The target is an antitoxin SocA-like Panacea domain-containing protein from Bifidobacteriaceae.

Target sequence: MTTALELANLFIKAHGYDLILNNVRLNTLVYWAQVESFRIWQKPVFTDHVEAWLMGPVALEVFQAFKGYGKRRLVLPRGEIASDQLSLSLVADVMDKYGFLTTYDLVCFTQRPGSAWQLAYQQGAESQITEDLILASTDGVVQPKSQGSLAAAIEQVNRTWPNTFRILKNA

Starting nanobody, numbered sequentially along the chain: QVQLVESGGGLVQAGGSLRLSCAASGFTGDIYNMAWYRQAPGKEREWVAAIDVEWDATKYADSVKGRFTISRDNAKNTVYLQMNSLKPEDTAVYYCYVYSYRKYWGQGTQVTVSA

Predicted complex (target, then binder):
């Protein structure tokens, strides 16, 4: 079983030079890999807990490894790198479905109404995004490429986030 | 020992302003997120505003957007809530919240807005 940090390191190794990965984008892509593992394999890729933070889903060990970088580009893995076929396949799938999104678009989509993030955040900030919440949410069925889904997510999230676009543009 | 000390609550007429403060002390680790919640009588505690420490991003509940501003002073580990254009429905006990590996709550400060 891969850890969330080992998977994050794989995202960095595979895409750190062809995509600007900041701490928020990295943690969010790691979350979507877990969701894709549930969708495709009906099993988690990692057992690390994921929490619903203000900026999005966070595995604490991934945040800790890259804290203080903020908006800065991550290009150096911090520790062991996932190399198993499941992790390689999930990174490829996540990049195909989510990698074209800007950090802002990715955050808005991840926090859209009906998302697992929203369900957990309504229970309280930094609440765990559990397997049960992911399965009860639309995260397993709605993708950014679905007609209208990204635009609706952006519209809804913009109503509550006065400075988020300003902070996340060019990130 | 971790302490969250809230101040600035009180009685104010509708249309008025108050500024809440929460001084956080005794933390040995990083503070990740700071927020304000409120609880009106007979209602569940609800989120009001939050600020992410690393990115300085802010988010607001729809009911307070445009009227309330969350901010912080990193040097003092203090979070503020500037409340303008107050309405009677803003009457509640306001709670400071800090996330630093664990969730920490203040004891609350009463805000009462008279018609």

All structures and binding changes here are computed predictions, not laboratory measurements.

## Design 1: position 54

Within the binder, Glu54Met greatly increases predicted affinity for the target. In CDR2, Glu54 hydrogen-bonds to the backbone of target Gly68 and Gly70. Methionine gives up those bonds, keeps touching Gly70 and reaches target Phe63. Although binder Lys59 also loses its bond to target Gln111, a flexible, nonpolar side chain seems to suit this aromatic neighbour better than a charge. This becomes the baseline, the best design so far, on which further swaps are made.

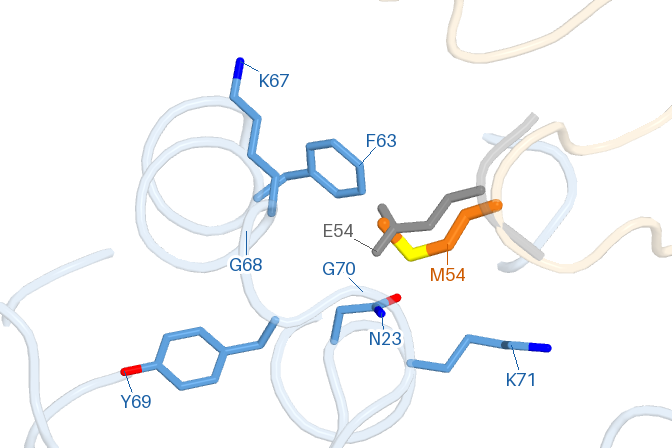
Glu54Met (old side chain gray, new orange) near target Phe63, Gly68 and Gly70 (blue). The close-ups each come from a single predicted structure, whose polar contacts are dashed; the discussion ignores those that don't recur across predictions.

## Design 2: positions 50 and 57

Variant Ala50Val + Ala57Met, modelled against the target, shows a loss in affinity. Both CDR2 residues gain contacts: Val50 meets target Leu54, and Met57 extends beyond target Met55 to Leu54, Thr164, Phe165, Ile167 and Leu168. However, binder Lys59, Tyr60 and Lys65 lose contacts along target residues 159–162, so the extra bulk may displace the neighbouring stretch.

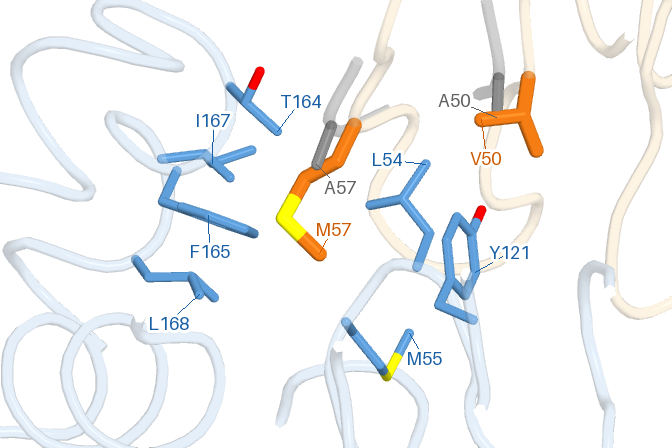
Ala50Val + Ala57Met with target Leu54, Met55 and Ile167.

## Design 3: positions 33 and 58

Introduced into this binder, Asn33Arg + Thr58Ile is a large predicted setback for binding. In CDR1, Arg33 replaces a hydrogen bond to target Glu126 with a salt bridge and also bonds to target Tyr121. Ile58, like threonine, only grazes the target. Binder Tyr60 and Lys65 lose packing, but the contacts do not readily explain so large a drop.

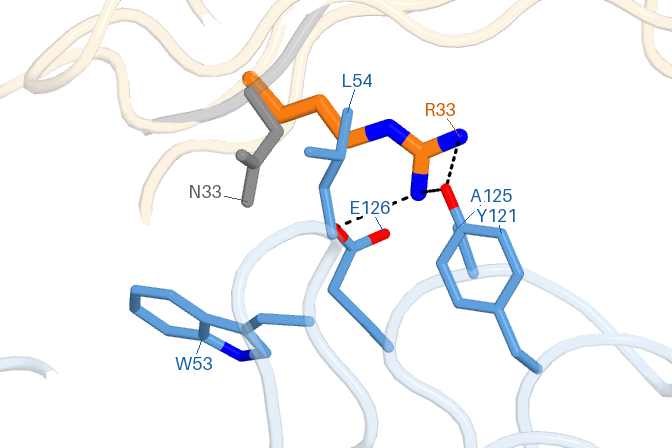
Asn33Arg with target Tyr121, Ala125 and Glu126.

## Design 4: positions 30, 52 and 58

One would expect Asp30Val + Asp52Gln + Thr58Val to bind more weakly than the baseline. Val30 touches target Lys67 but cannot keep aspartate's salt bridge. Gln52 gains a hydrogen bond to target Met55 and Val58 one to Thr164, both involving backbone, while binder contacts along target residues 159–162 again fall away. Either loss could matter.

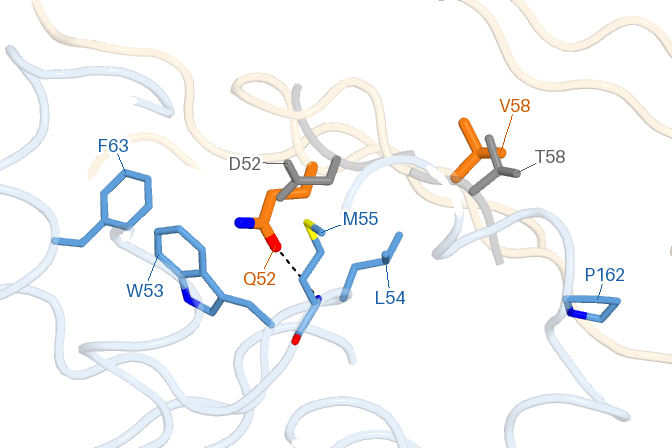
Asp52Gln + Thr58Val with target Trp53, Met55 and Pro162.

## Design 5: position 32

Following Tyr32Asp, the binder is predicted to bind more weakly. In CDR1, Tyr32 lies against target Trp53 and Phe63 and hydrogen-bonds to Gln64. Aspartate still touches both rings and forms a salt bridge with target Lys67, but the Gln64 bond goes, and binder Trp55 loses target Ile167, Leu168 and Ala171. The new charge pair apparently cannot compensate.

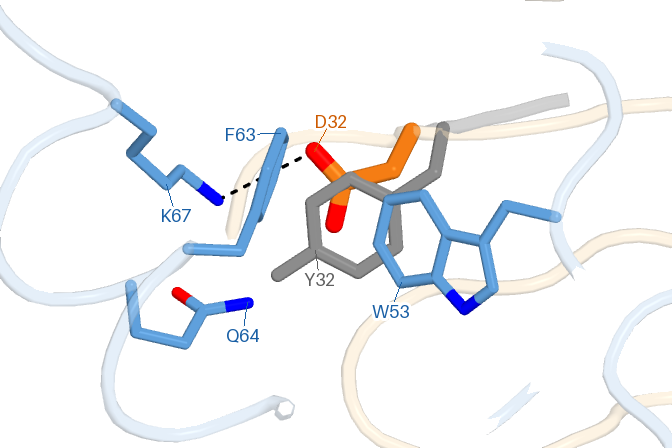
Tyr32Asp with target Trp53, Phe63, Gln64 and Lys67.

## Design 6: positions 52, 58 and 59

The Asp52Gly + Thr58Ala + Lys59Thr change sharply decreases predicted affinity. No reliable binding arrangement emerges. In the baseline, Asp52 rests on target Leu54 and Met55, and Lys59 runs along Leu54, Trp117, Thr160 and Trp161. Shortening three CDR2 side chains together plausibly strips away too much packing.

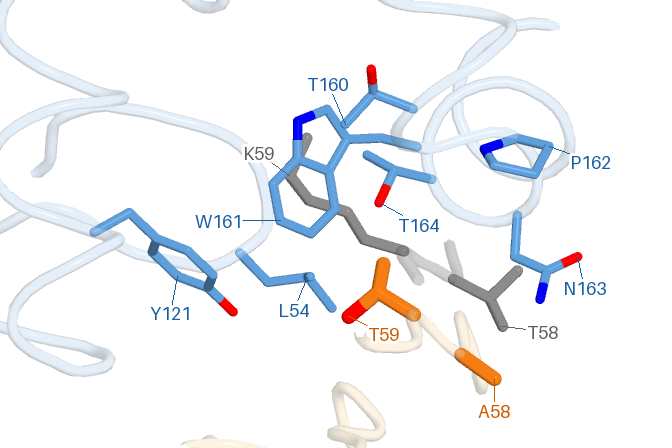
Thr58Ala + Lys59Thr with target Leu54, Thr160 and Trp161.

## Design 7: positions 33, 50 and 55

For Asn33Leu + Ala50Phe + Trp55Tyr, the prediction is a large loss in affinity. The binder's placement becomes uncertain. Leucine cannot make Asn33's bond to target Glu126, phenylalanine adds bulk near target Leu54, and tyrosine is smaller than Trp55, which spans a patch including target Val24, Met55 and Ile167. Any of these could be responsible.

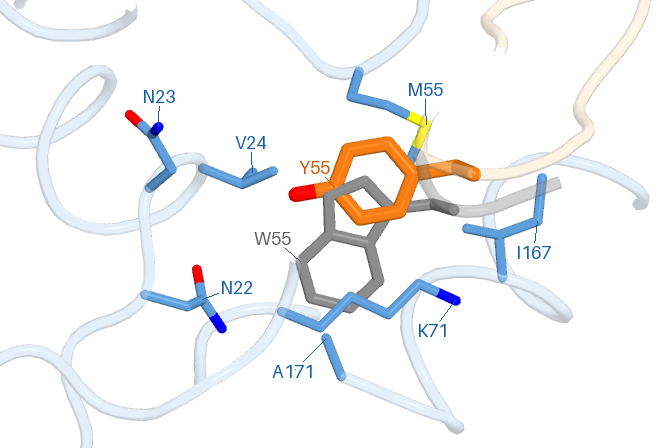
Trp55Tyr with target Val24, Met55, Lys71 and Ile167.

## Design 8: position 32

Introducing Tyr32Arg is a predicted setback for binding. Arginine keeps contact with target Trp53 and Phe63, loses the Gln64 bond and brings a positive charge near Lys67. Repulsion may contribute, but aspartate also fares worse here, so the likelier shared cause is losing tyrosine's ring and hydrogen bond.

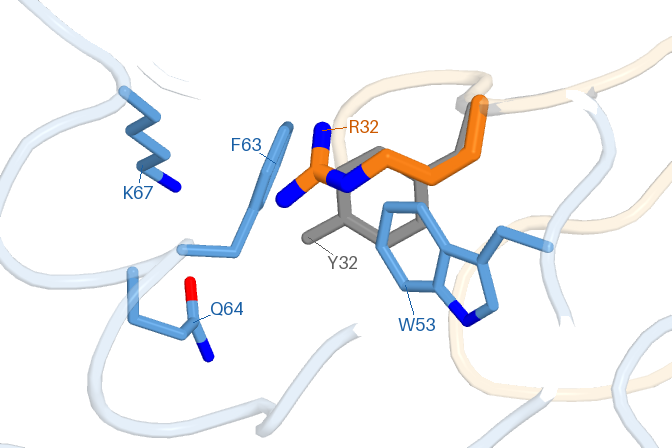
Tyr32Arg with target Trp53, Phe63, Gln64 and Lys67.

## Design 9: positions 54 and 57

One would expect Met54Glu + Ala57Pro to bind far more weakly than the baseline. The reversion undoes the first gain, and the binder finds no convincing position. The starting design does dock with Glu54, which implicates proline as well: its rigid backbone may distort CDR2 where Ala57 meets target Met55.

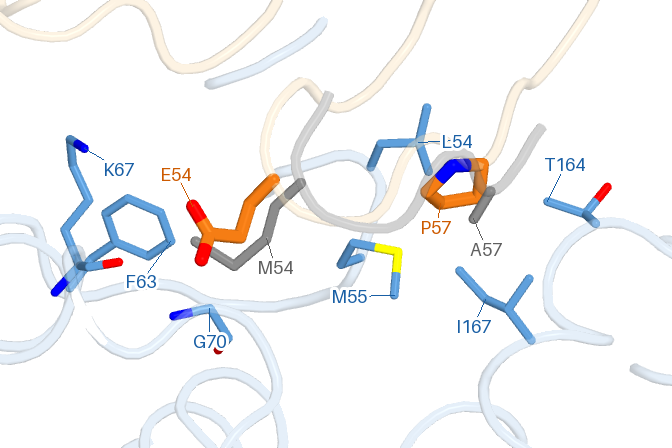
Met54Glu + Ala57Pro with target Met55, Phe63 and Gly70.

## Design 10: position 59

Following Lys59Trp, modelled binding is weaker. Tryptophan keeps target Leu54 and Trp161 but loses Trp117 and Thr160, while binder Tyr60 and Lys65 part from target Pro162 and Arg159. Lysine's slender carbon chain seems to fit among these residues better than a broad, rigid ring.

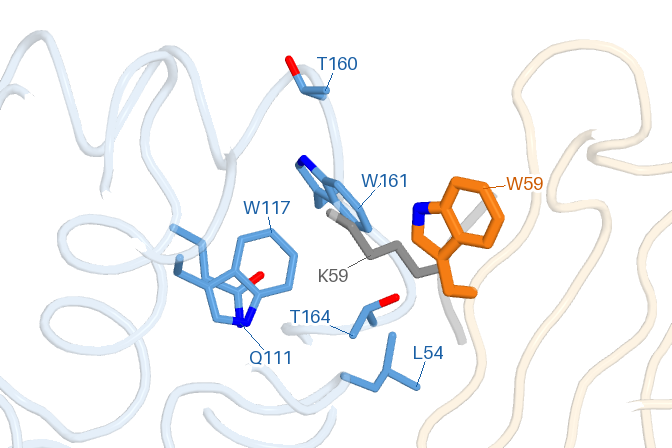
Lys59Trp with target Leu54, Trp117, Thr160 and Trp161.

## Design 11: positions 30 and 32

Within the binder, Asp30Tyr + Tyr32Arg greatly decreases predicted affinity. Tyr30 trades the salt bridge to target Lys67 for contact with Phe63, and Arg32 again lacks the bond to target Gln64. The drop exceeds that of Tyr32Arg alone, suggesting that Asp30's charge pairing is worth keeping.

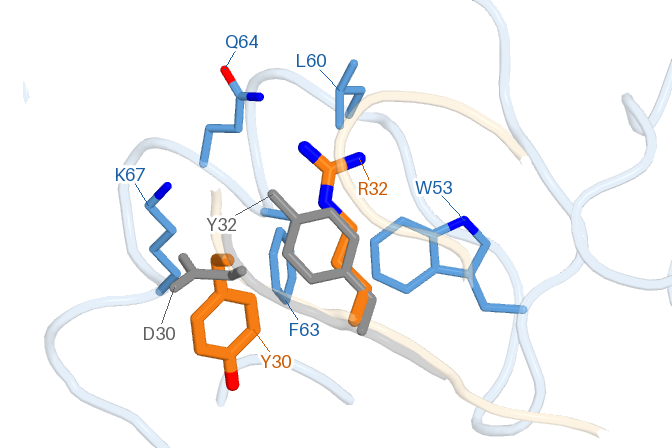
Asp30Tyr + Tyr32Arg with target Phe63, Gln64 and Lys67.

## Design 12: positions 52, 58 and 103

Variant Asp52Glu + Thr58Ile + Lys103Val shows a large computed loss in affinity. Glu52 preserves packing on target Leu54 and Met55, and Ile58 gains backbone hydrogen bonds to target Trp161 and Asn163. In CDR3, Lys103 bonds to the backbone of target Ala125 and lies against Glu126, whereas valine makes no lasting contact. That is a plausible cause, though not an isolated one.

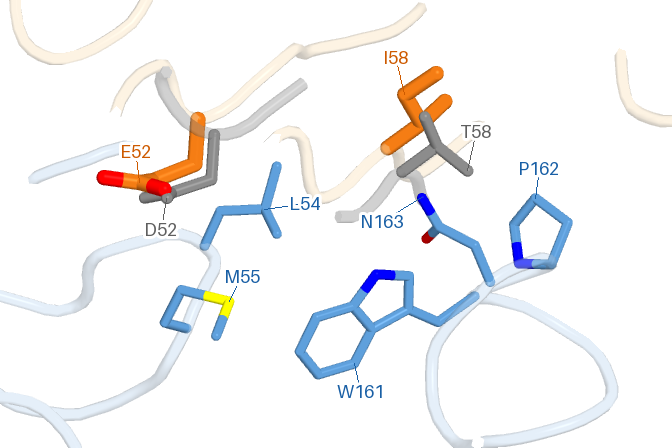
Asp52Glu + Thr58Ile with target Leu54, Met55, Trp161 and Asn163.

## Design 13: positions 57 and 58

Introduced together, Ala57Phe + Thr58Gly is a predicted setback for binding. Phe57 touches only target Met55, as alanine does, and Gly58 loses threonine's faint contacts. Binder Trp55, Lys59 and Tyr60 each shed some packing, perhaps because added bulk beside a flexible glycine unsettles CDR2.

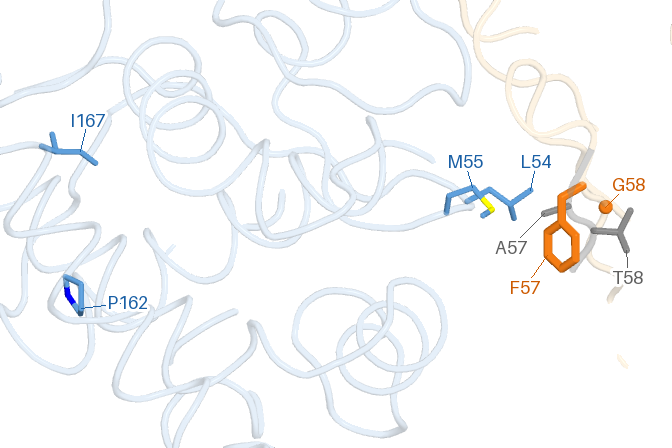
Ala57Phe + Thr58Gly with target Met55, Pro162 and Ile167.

## Design 14: positions 33, 99 and 102

One would expect Asn33Thr + Tyr99Phe + Arg102Gly to bind more tightly than the baseline. Thr33 exchanges the bond to target Glu126 for packing on Leu54. In CDR3, Phe99 stays against target Trp53 and Glu126 but loses tyrosine's bond to Glu51. Neither residue at binder position 102 steadily touches the target. The contacts leave the gain unexplained, and all three swaps enter the baseline.

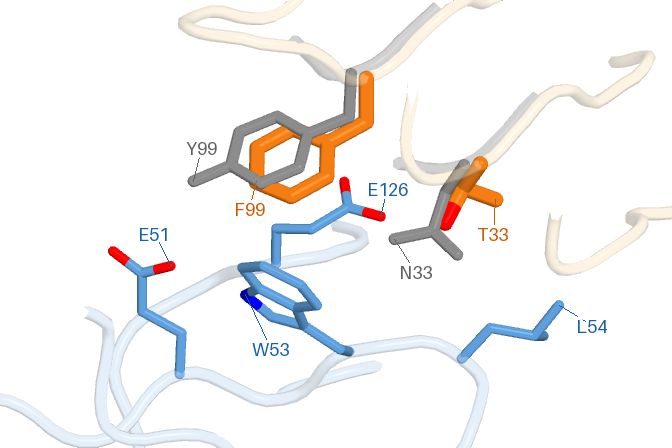
Asn33Thr + Tyr99Phe with target Glu51, Trp53, Leu54 and Glu126.

## Design 15: positions 33, 50 and 52

Following Thr33Ala + Ala50Gln + Asp52Tyr, predicted binding is much weaker. No dependable complex forms. In the baseline, Thr33 and Ala50 touch target Leu54, and Asp52 touches Met55. Trimming one side chain while enlarging the others may spoil the fit around this nonpolar pair.

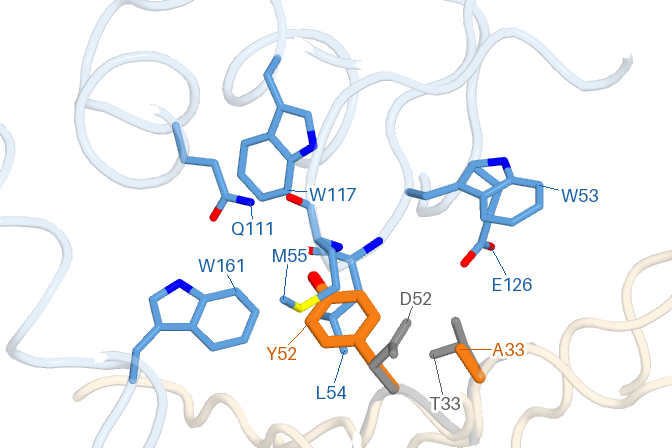
Thr33Ala + Asp52Tyr, laid onto the baseline's pose, with target Trp53, Leu54 and Met55.

## Design 16: position 103

The Lys103Ser change greatly decreases predicted affinity. This swap alone leaves the binder's position unresolved. Serine is probably too short to keep lysine's bond to the backbone of target Ala125, and it offers no positive charge near Glu126. Valine at this position shares both shortcomings.

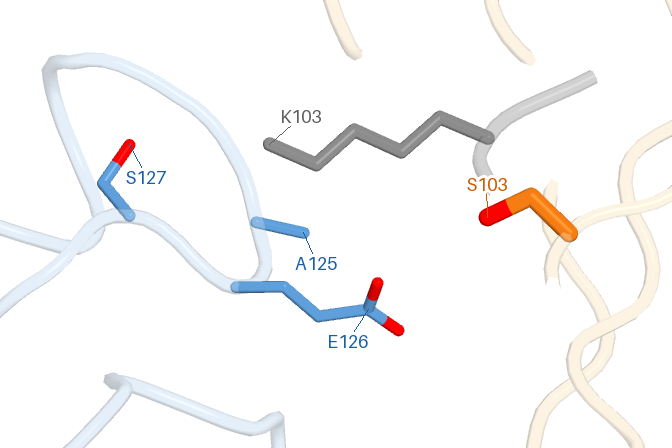
Lys103Ser with target Ala125, Glu126 and Ser127.

## Design 17: positions 52, 58 and 59

Modelled against the target, Asp52Thr + Thr58Asn + Lys59Arg shows a large loss in affinity. No trustworthy placement results. In the current baseline, Asp52 touches target Met55, Thr58 hydrogen-bonds to Asn163, and Lys59 lies along Leu54, Thr160 and Trp161. All three replacements stay polar and arginine keeps the charge, so exact shape may matter here.

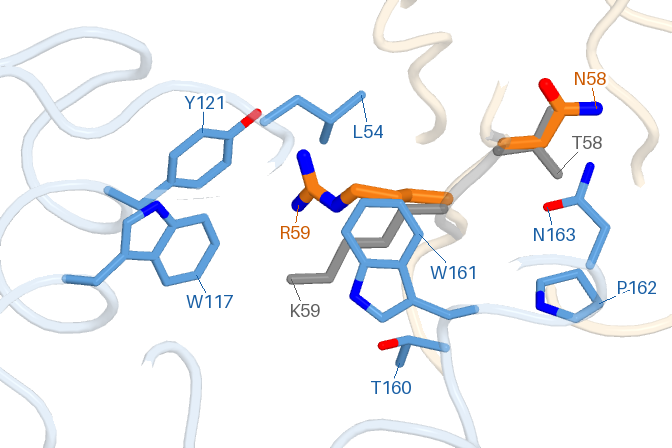
Thr58Asn + Lys59Arg, laid onto the baseline's pose, with target Leu54, Trp161 and Asn163.

## Design 18: positions 33 and 99

Introduced into this binder, Thr33Asn + Phe99Arg is a predicted improvement for binding. Asn33 leaves target Leu54 and regains its bond to Glu126. Arg99 gives up target Trp53 but forms a salt bridge with Glu51 while still touching Glu126. Framework Tyr37 and Trp47 gain contacts with target Gly124, Ala125 and Tyr121, though CDR2 loses some. Polar partners plausibly suit the two glutamates, but neither swap can be credited alone. Both are kept.

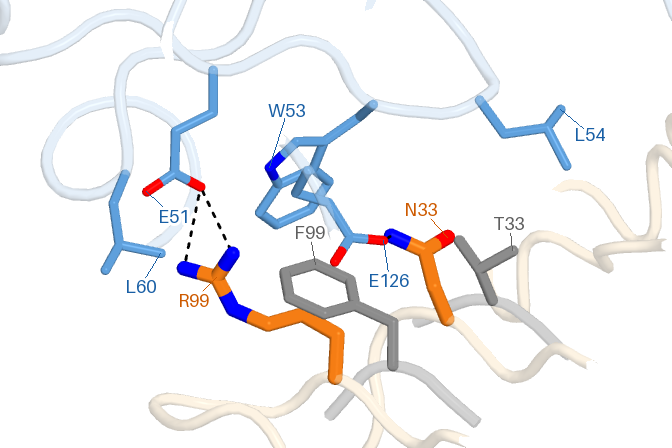
Thr33Asn + Phe99Arg with target Glu51, Trp53 and Glu126.

## What the predictions favor

Design 18 is the best overall. It carries Glu54Met + Tyr99Arg + Arg102Gly and is predicted to bind far more strongly than the starting nanobody.

Final sequence: QVQLVESGGGLVQAGGSLRLSCAASGFTGDIYNMAWYRQAPGKEREWVAAIDVMWDATKYADSVKGRFTISRDNAKNTVYLQMNSLKPEDTAVYYCYVRSYGKYWGQGTQVTVSA

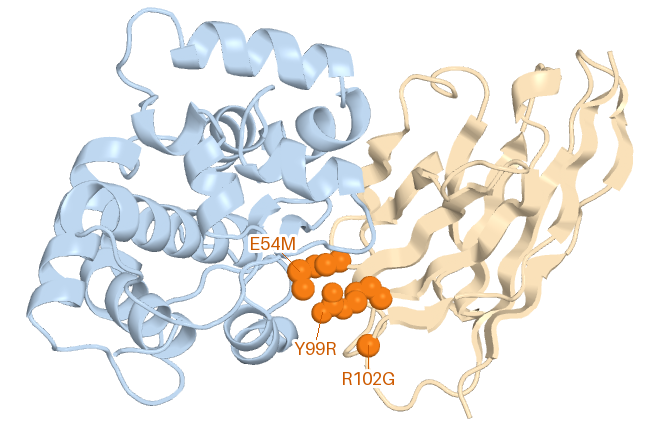
The final complex, with the target pale blue, the binder pale orange and side chains that differ from the start as orange spheres.

Around target Phe63, the predictions favor flexible, nonpolar Met54 over glutamate, and aromatic Tyr32 over either charge tried, with Asp30 pairing with target Lys67. Binder Trp55 covers the patch around target Val24, Met55 and Ile167, though it is never swapped alone. Slender Lys59 suits the site between target Leu54, Trp117 and Trp161.

On the acidic side, the favored design offers Arg99 to target Glu51, the hydrogen-bonding Asn33 and Tyr97 to Glu126, and long, basic Lys103 to the backbone of Ala125. Binder Gly102 makes no steady contact, and its contribution is unknown.

The predictions argue against shortening Lys103 or replacing Tyr32 with a charged residue. They also discourage bulk at binder positions 50, 57 and 59, proline at 57, and changes to Asp52 or Thr58, although most of that evidence comes from combined swaps. A new contact or salt bridge is no guarantee of better predicted binding, especially when neighbouring residues lose their hold on the target.